User: The target is an EthD domain-containing protein. Where does this antibody Fv sit on it?

Target: MFKFVVIYYRVDDEAALEEFYSSTHLPLLEQLPGLQRLEVSRVTSQPFGRSRFHLMIETYFSSEAALREALLSRPGLEMMDALRPWSENKLIAWFYADSFAEER

Starting Fv: VH: QVQLVQSGAEVKKPGSSVKVSCKASGGSLNNLIISWVRQAPGQGLEYLGWILPGGGFIKYNEKFKGRVTITADKSTSTAYMELSSLRSEDTAVYYCARLFGTYDKGGEYIAYWGQGTMVTVSS VL: DVVMTQSPLSLPVTLGQPASISCRSSQSVLFLGFINLLYWFQQRPGQSPRRLIYKGSFRDSGVPDRFSGSGSGTDFTLKISRVEAEDVGVYYCMQGLQFPYTFGQGTKLEIK

Modelled complex:
């Protein structure tokens, strides 16, 4: 599987972050063509000190080509526009990953 | 019907300030990038800055640093652009606009460009 | 700042004939390796601008299919396959990759 990952950092106004995620980011994610799996993880704690991460979103696609096609769709282009201010202000990390899962 | 509606034309003296409003009808500004662009008479378009109210993000063109202040009032769905220390070369039509989004959830809520606000700076 | 250069600056066209407007950026406007942050606007006389093309080649809703955008990186073209009387106005390209976002000088389209 090939995935697109977005990680939100902690911010002073976490309510505004959650509102943006639920009202803008998530509805656009759900419209991506070829989306196979969506995982949403809220960071509860870390072993030492204060976690700098708040929210991790993982979206799974059958291939890199499928992901690129999804990001070039209308909802994908809109999602990238919506996320861009967060990235430019260093409030998210985002990346692609080649993913393999083995059931045990 | 969704639009961006701007405040009316203004005539200002050099050295004064102007504050232009831009009201979004039918929705929240919180998750919209609202851009400010101006056009001097007979000239092209010049980008001033933008605001994303929901994240508290603002960006100014450095050409106008110290003179432009962009704000938003979430409770009234209104964005503002204030230009201080006005000069004759600031005479232009000032637009607010949604330039980048293609969002059309539940119909069209936001017009792409406001109608423009003419600001004339003369002695 | 990224400089956007349009050509021609004046474009007289016979009704029903094709028109082509070039836009060149001083730096690539390619985002994430495959998304062109390049936009085309139309400004009819006495009106606010209207977006025609989003991210290089995507037509906005309600824009006639006789308008098309193409190109990548630094070189972009707006084409009108058959010019109509309502197409008179000034056309601007804009890059949205590097702030401050910048416009081309405009191309004035007129009917001969």
């Amino acid at each position: 599987m090939f995935k697109f990952v977005v990680i939100y950092y902690r911010v002073d106004d976490e309510a505004a972050l959650e509102e943006f995620y639920s009202s803008t980011h998530l509805p656009l994610l759900e419209q991506l063509p070829g989306l196979q799996r969506l995982e949403v993880s809220r960071v509860t704690s870390q072993p030492f000190g204060r976690s700098r991460f708040h929210l991790m979103i993982e979206t799974y696609f059958s291939s890199e080509a499928a992901l690129r096609e999804a990001l070039l769709s209308r909802p994908g282009l809109e999602m990238m526009d919506a996320l861009r201010p967060w990235s430019e202000n260093k409030l998210i990390a985002w990346f692609y990953a080649d993913s393999f899962a083995e059931e045990r | 019907q969704v639009q961006l509606v701007q405040s009316g034309a203004e005539v200002k003296k050099p050295g004064s300030s102007v504050k232009v409003s831009c009201k979004a009808s039918g929705g929240s500004l919180n998750n919209l990038i609202i851009s400010w662009v101006r056009q001097a008479p007979g000239q092209g378009l010049e980008y001033l800055g933008w605001i994303l109210p929901g994240g508290g993000f603002i960006k100014y063109n450095e050409k106008f640093k110290g003179r432009v202040t962009i704000t938003a009032d979430k409770s009234t769905s209104t964005a503002y652009m204030e230009l201080s220390s006005l000069r004759s070369e600031d005479t232009a039509v000032y637009y607010c606009a949604r330039l980048f989004g293609t969002y059309d959830k539940g119909g069209e809520y936001i017009a792409y460009w406001g109608q423009g606000t003419m600001v004339t700076v003369s002695s | 700042d990224v400089v956007m250069t349009q050509s021609p600056l004046s474009l007289p066209v016979t009704l029903g004939q094709p028109a082509s407007i070039s836009c060149r950026s001083s730096q690539s406007v390619l985002f994430l390796g495959f998304i062109n942050l390049l936009y085309w606007f139309q400004q009819r006389p006495g009106q606010s601008p209207r977006r025609l093309i989003y991210k290089g080649s995507f037509r906005d809703s309600g824009v006639p299919d006789r308008f098309s955008g193409s190109g990548s990186g630094t070189d972009f073209t707006l084409k009108i396959s058959r010019v109509e009387a309502e197409d008179v106005g000034v056309y601007y390209c804009m890059q949205g990759l590097q702030f401050p976002y910048t416009f081309g000088q405009g191309t004035k389209l007129e009917i001969k």

Advisor: It covers a mostly helical surface beside some strand residues. All structures and binding effects here are computed, not measured. HC and LC are the binder's heavy and light chains, each numbered sequentially. Every trial is built on and compared with the template, the best design so far.

User: What do HC F100->R and LC F34->M do?

Advisor: Predicted binding is weaker. HC F100 grazes target D81, while LC F34 rests against target R68, L71 and L72. The variant has no reliable pose, so its contacts cannot explain the decline.

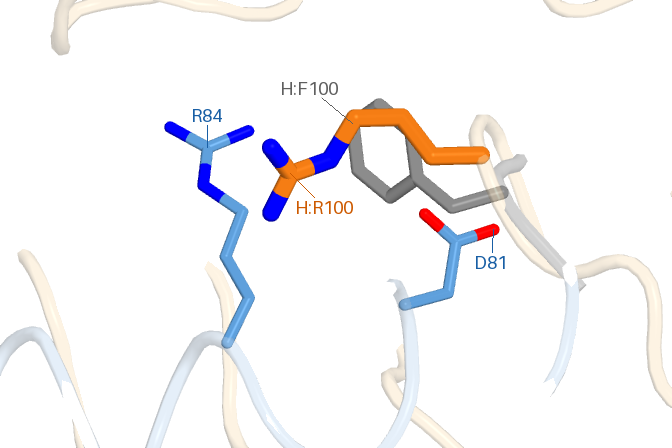
HC F100->R is overlaid on the template's pose near target D81 and R84, with the old side chain gray, the new orange and target residues blue. Each close-up shows one of several predicted models, with close polar atoms joined by dashes; a bond that most other predictions lack is treated as absent in the text.

User: And LC F34->Y alone?

Advisor: It ranks worse and cannot be placed confidently. The added hydroxyl may be awkward beside target L71 and L72.

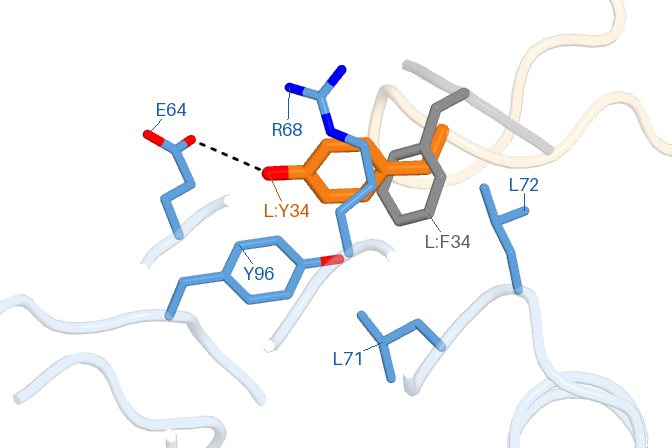
LC F34->Y is shown with target R68, L71 and L72.

User: What about HC G55->Y?

Advisor: Predicted binding is stronger, and this becomes the template. Glycine makes no lasting contact, whereas tyrosine reaches target V11, D13, A16, W86 and L91. Covering this largely nonpolar patch probably outweighs a lost hydrogen bond between HC T102 and target E78.

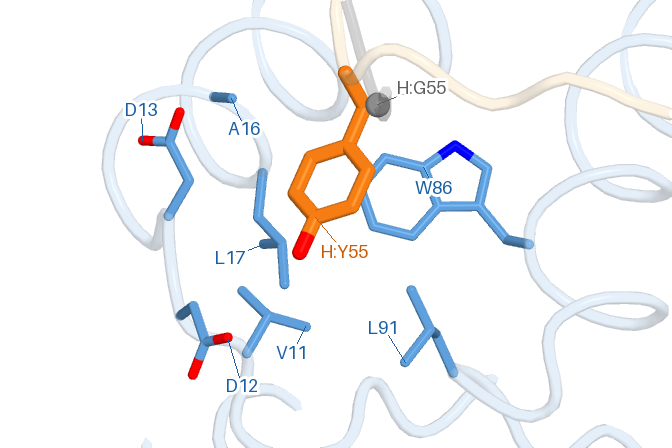
HC G55->Y is shown with target V11, D13, A16, W86 and L91.

User: HC N31->D with HC L52->I?

Advisor: The predicted effect is strongly negative. In the template, HC N31 hydrogen-bonds to target S23 and T24, and HC L52 lies against target P85. No dependable pose emerges for the variant. Aspartate's charge or isoleucine's different branching could be responsible.

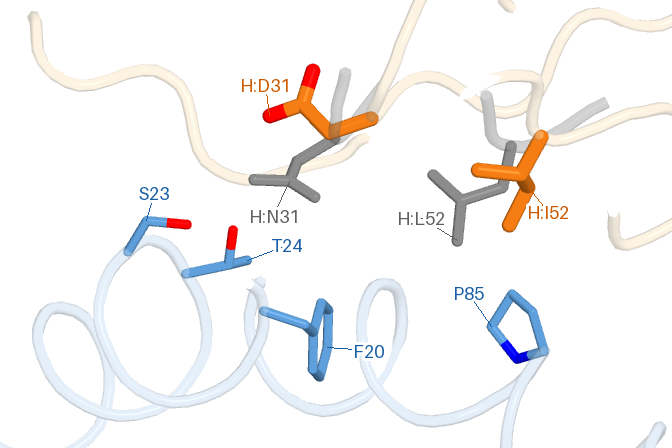
HC N31->D and L52->I appear with target S23, T24 and P85.

User: HC G54->K with HC F57->L?

Advisor: The pair ranks better, and both swaps are kept. Where glycine only brushes target A16, lysine forms a salt bridge with target E19. Leucine retains the ring's contacts with target P85 and W86 but gives up N89 and L91. HC Y55 also trades target V11, D13 and L91 for F20 and a hydrogen bond to E19. Engaging that carboxylate plausibly helps, though neither swap is tested alone.

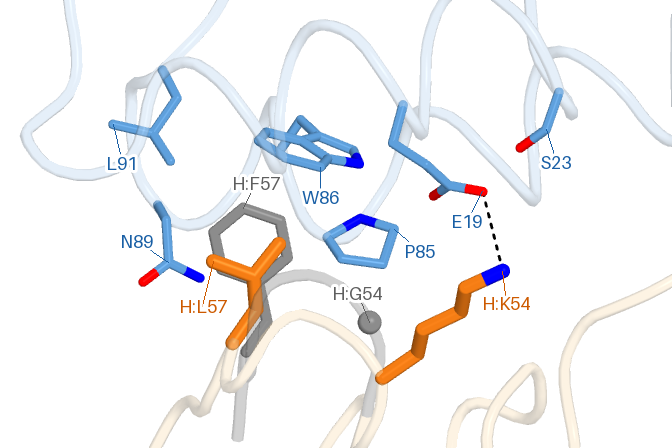
HC G54->K and F57->L appear with target E19, P85, W86, N89 and L91.

User: What happens with HC Y55->F?

Advisor: Predicted binding weakens. The ring still meets target A16, F20 and W86, but the hydrogen bond to E19 disappears, suggesting that the hydroxyl itself contributes.

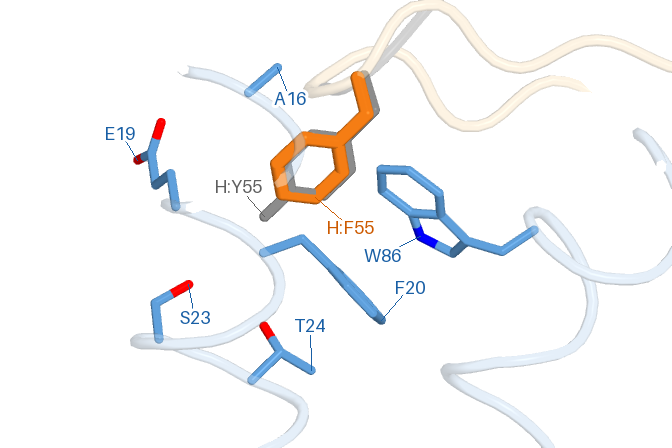
HC Y55->F is shown with target A16, E19, F20 and W86.

User: HC L52->F with HC Y55->N?

Advisor: This trial ranks worse. HC F52 keeps target P85 and adds F20, but HC N55 only skims target A16 and W86, with no bond to E19. The extra packing apparently cannot replace what tyrosine supplies, although either swap may carry a cost.

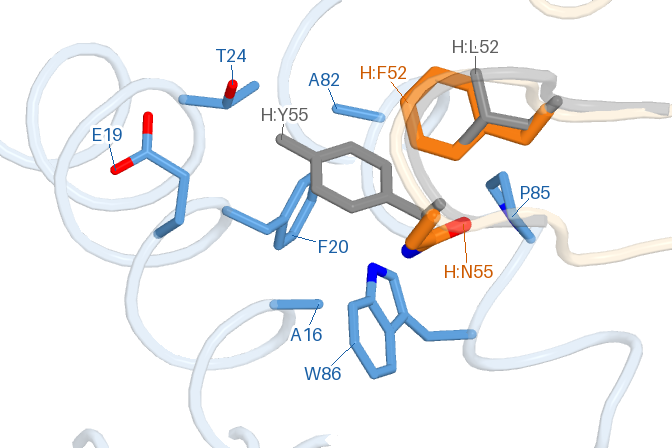
HC L52->F and Y55->N appear with target A16, E19, F20, P85 and W86.

User: HC F100->M with LC F58->L?

Advisor: Predicted binding is about the same, so the template stays. HC F100 leans on target R84, and LC F58 on target L72 and L77; their replacements make only glancing contacts. Neither ring seems essential, though new packing elsewhere may compensate.

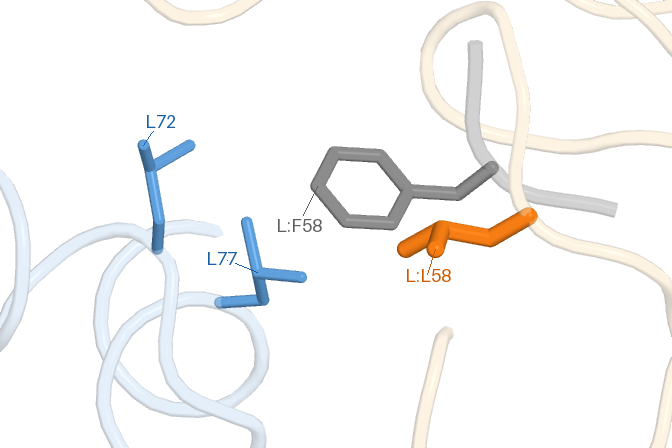
LC F58->L is shown with target L72 and L77.

User: HC Y55->N with LC F58->M?

Advisor: The predicted effect is negative. Asparagine touches target W86 and hydrogen-bonds to the backbone of A16, but loses F20 and E19. Methionine lets go of target L72 and L77. Thinner packing at either position could explain the result.

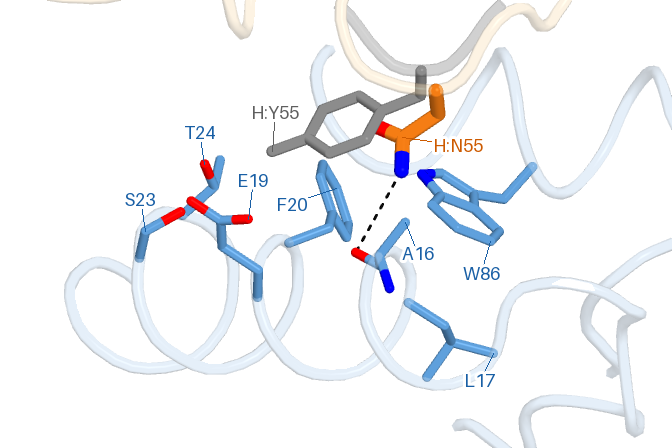
HC Y55->N is shown with target A16, E19, F20 and W86.

User: HC Y55->I with HC F100->E?

Advisor: Predicted binding is far weaker. Of tyrosine's partners, isoleucine keeps only target W86. Glutamate replaces a ring lying on target R84 and sits against target D81, where like charges probably repel. The backbone hydrogen bond from HC G101 to target D81 also goes. Both swaps may contribute.

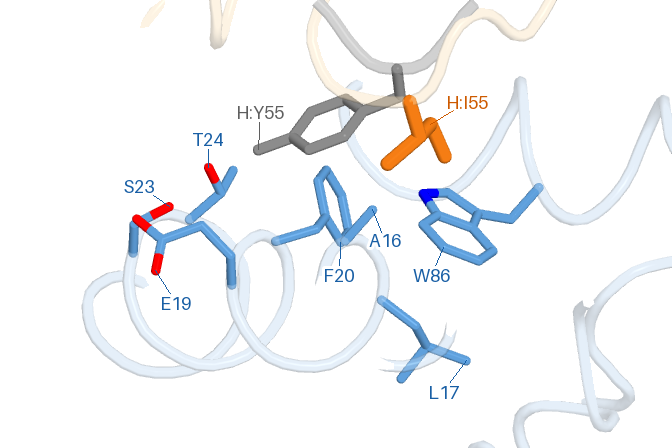
HC Y55->I is shown with target A16, E19, F20 and W86.

User: How does HC I58->E fare?

Advisor: The ranking hardly moves, and the swap is not kept. A faint contact with target N89 becomes a hydrogen bond, but through the binder's backbone, so the new side chain may add little.

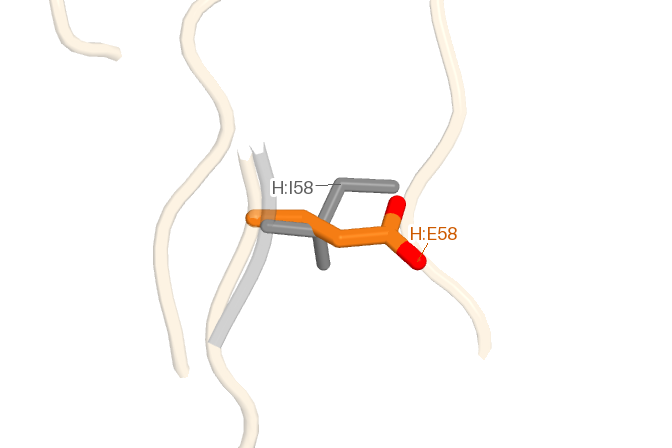
HC I58->E is shown with no target residue near enough to draw.

User: And HC L57->Y?

Advisor: It ranks worse. Tyrosine keeps target W86 and reaches N89 and L91, but leaves P85. Target E88 also loses its hydrogen bond with HC W50 and its packing with LC Y101, so the bulkier residue may unsettle its neighbours.

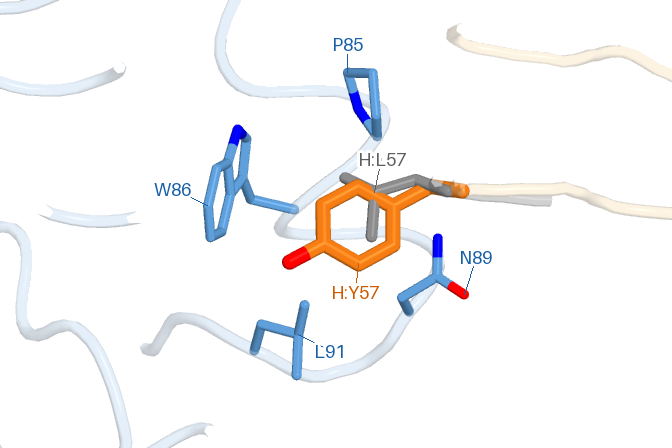
HC L57->Y is shown with target P85, W86, N89 and L91.

User: LC F31->L with LC L37->E?

Advisor: The predicted effect is positive, and both swaps enter the template. LC L31 only brushes target M80 and W94, where the ring packs closely. LC E37 turns a marginal contact with target R84 into a salt bridge, despite lying near the negative target D81. That bridge is a plausible source of the gain, but the trial does not isolate it.

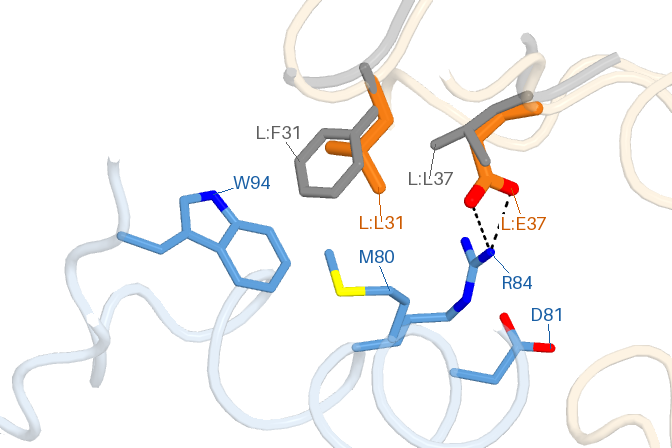
LC F31->L and L37->E appear with target M80, D81, R84 and W94.

User: What about LC F34->V?

Advisor: Predicted binding is essentially unchanged, and the template stands. Valine meets the same target residues, R68, L71 and L72, so this patch does not appear to require a ring.

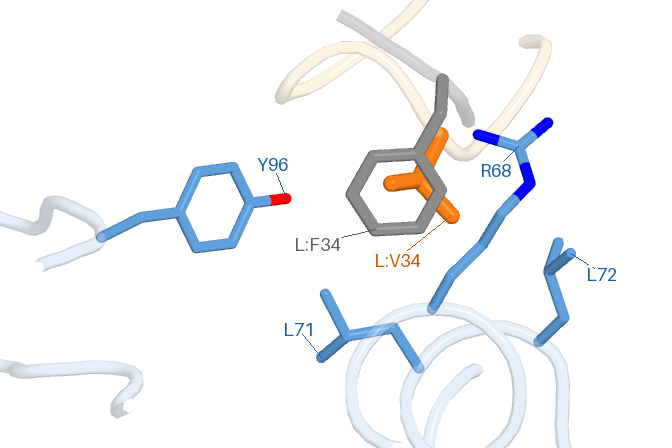
LC F34->V is shown with target R68, L71 and L72.

User: LC Y39->D with LC F99->Y?

Advisor: The predicted effect is roughly neutral, and neither is kept. LC D39 loses tyrosine's hydrogen bond to target R84, while either ring at LC 99 just grazes target E88. New hydrogen bonds elsewhere, including HC W50 to target E88, may offset the loss.

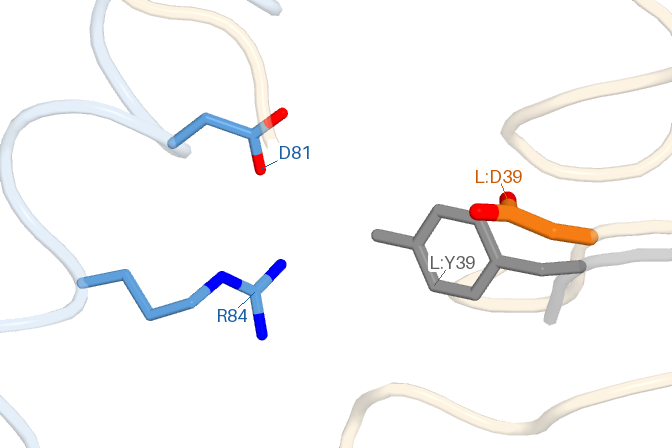
LC Y39->D is shown with target D81 and R84.

User: HC Y55->N with HC Y109->W?

Advisor: This ranks about level with the template, which stays. Asparagine keeps only target W86, while tryptophan reaches target R74, L77 and E78 from a position that otherwise lacks a stable contact. A gain there may balance a loss at HC 55.

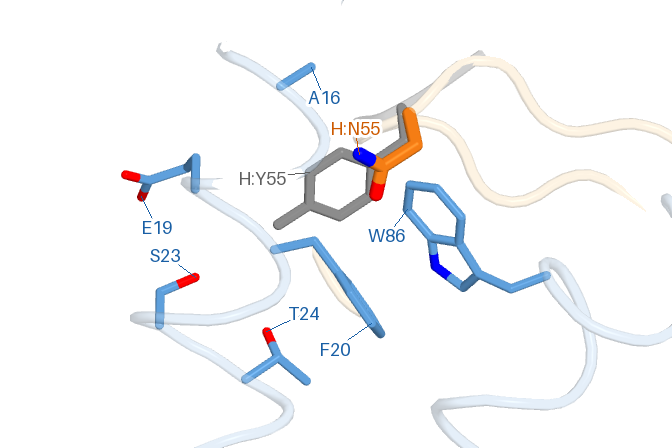
HC Y55->N appears with target A16, E19, F20 and W86.

User: Which design is best overall?

Advisor: The one carrying HC G54->K, G55->Y and F57->L with LC F31->L and L37->E. Its predicted binding is far stronger than the start's, and its interface is modelled with confidence.

Final Fv: VH: QVQLVQSGAEVKKPGSSVKVSCKASGGSLNNLIISWVRQAPGQGLEYLGWILPKYGLIKYNEKFKGRVTITADKSTSTAYMELSSLRSEDTAVYYCARLFGTYDKGGEYIAYWGQGTMVTVSS VL: DVVMTQSPLSLPVTLGQPASISCRSSQSVLLLGFINELYWFQQRPGQSPRRLIYKGSFRDSGVPDRFSGSGSGTDFTLKISRVEAEDVGVYYCMQGLQFPYTFGQGTKLEIK

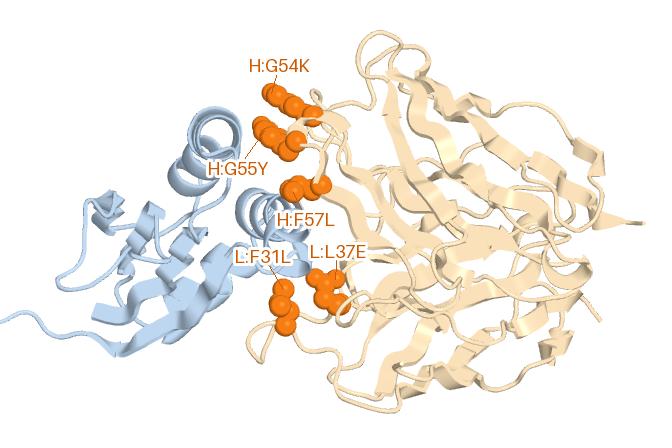
The whole complex shows the target in pale blue and the binder in pale orange, with side chains that differ from the start as orange spheres.

User: What does this target want from a binder?

Advisor: The predictions favor tyrosine at HC 55, with its ring on target A16, F20 and W86 and its hydroxyl at E19. They also favor designs with complementary charges, lysine at HC 54 for target E19 and glutamate at LC 37 for target R84, though each arrives with a second swap.

Nonpolar HC I33, W50, L52 and L57 surround target P85. LC K55 pairs with target D81, and LC Y39, G96 and Y101 hydrogen-bond to target R84. At LC 34, either phenylalanine or valine suits target L71 and L72.

The predictions disfavor tyrosine at LC 34 or HC 57, and losing the hydroxyl at HC 55. They count most heavily against two combinations: HC D31 with I52, and HC I55 with E100, which puts an acid against target D81.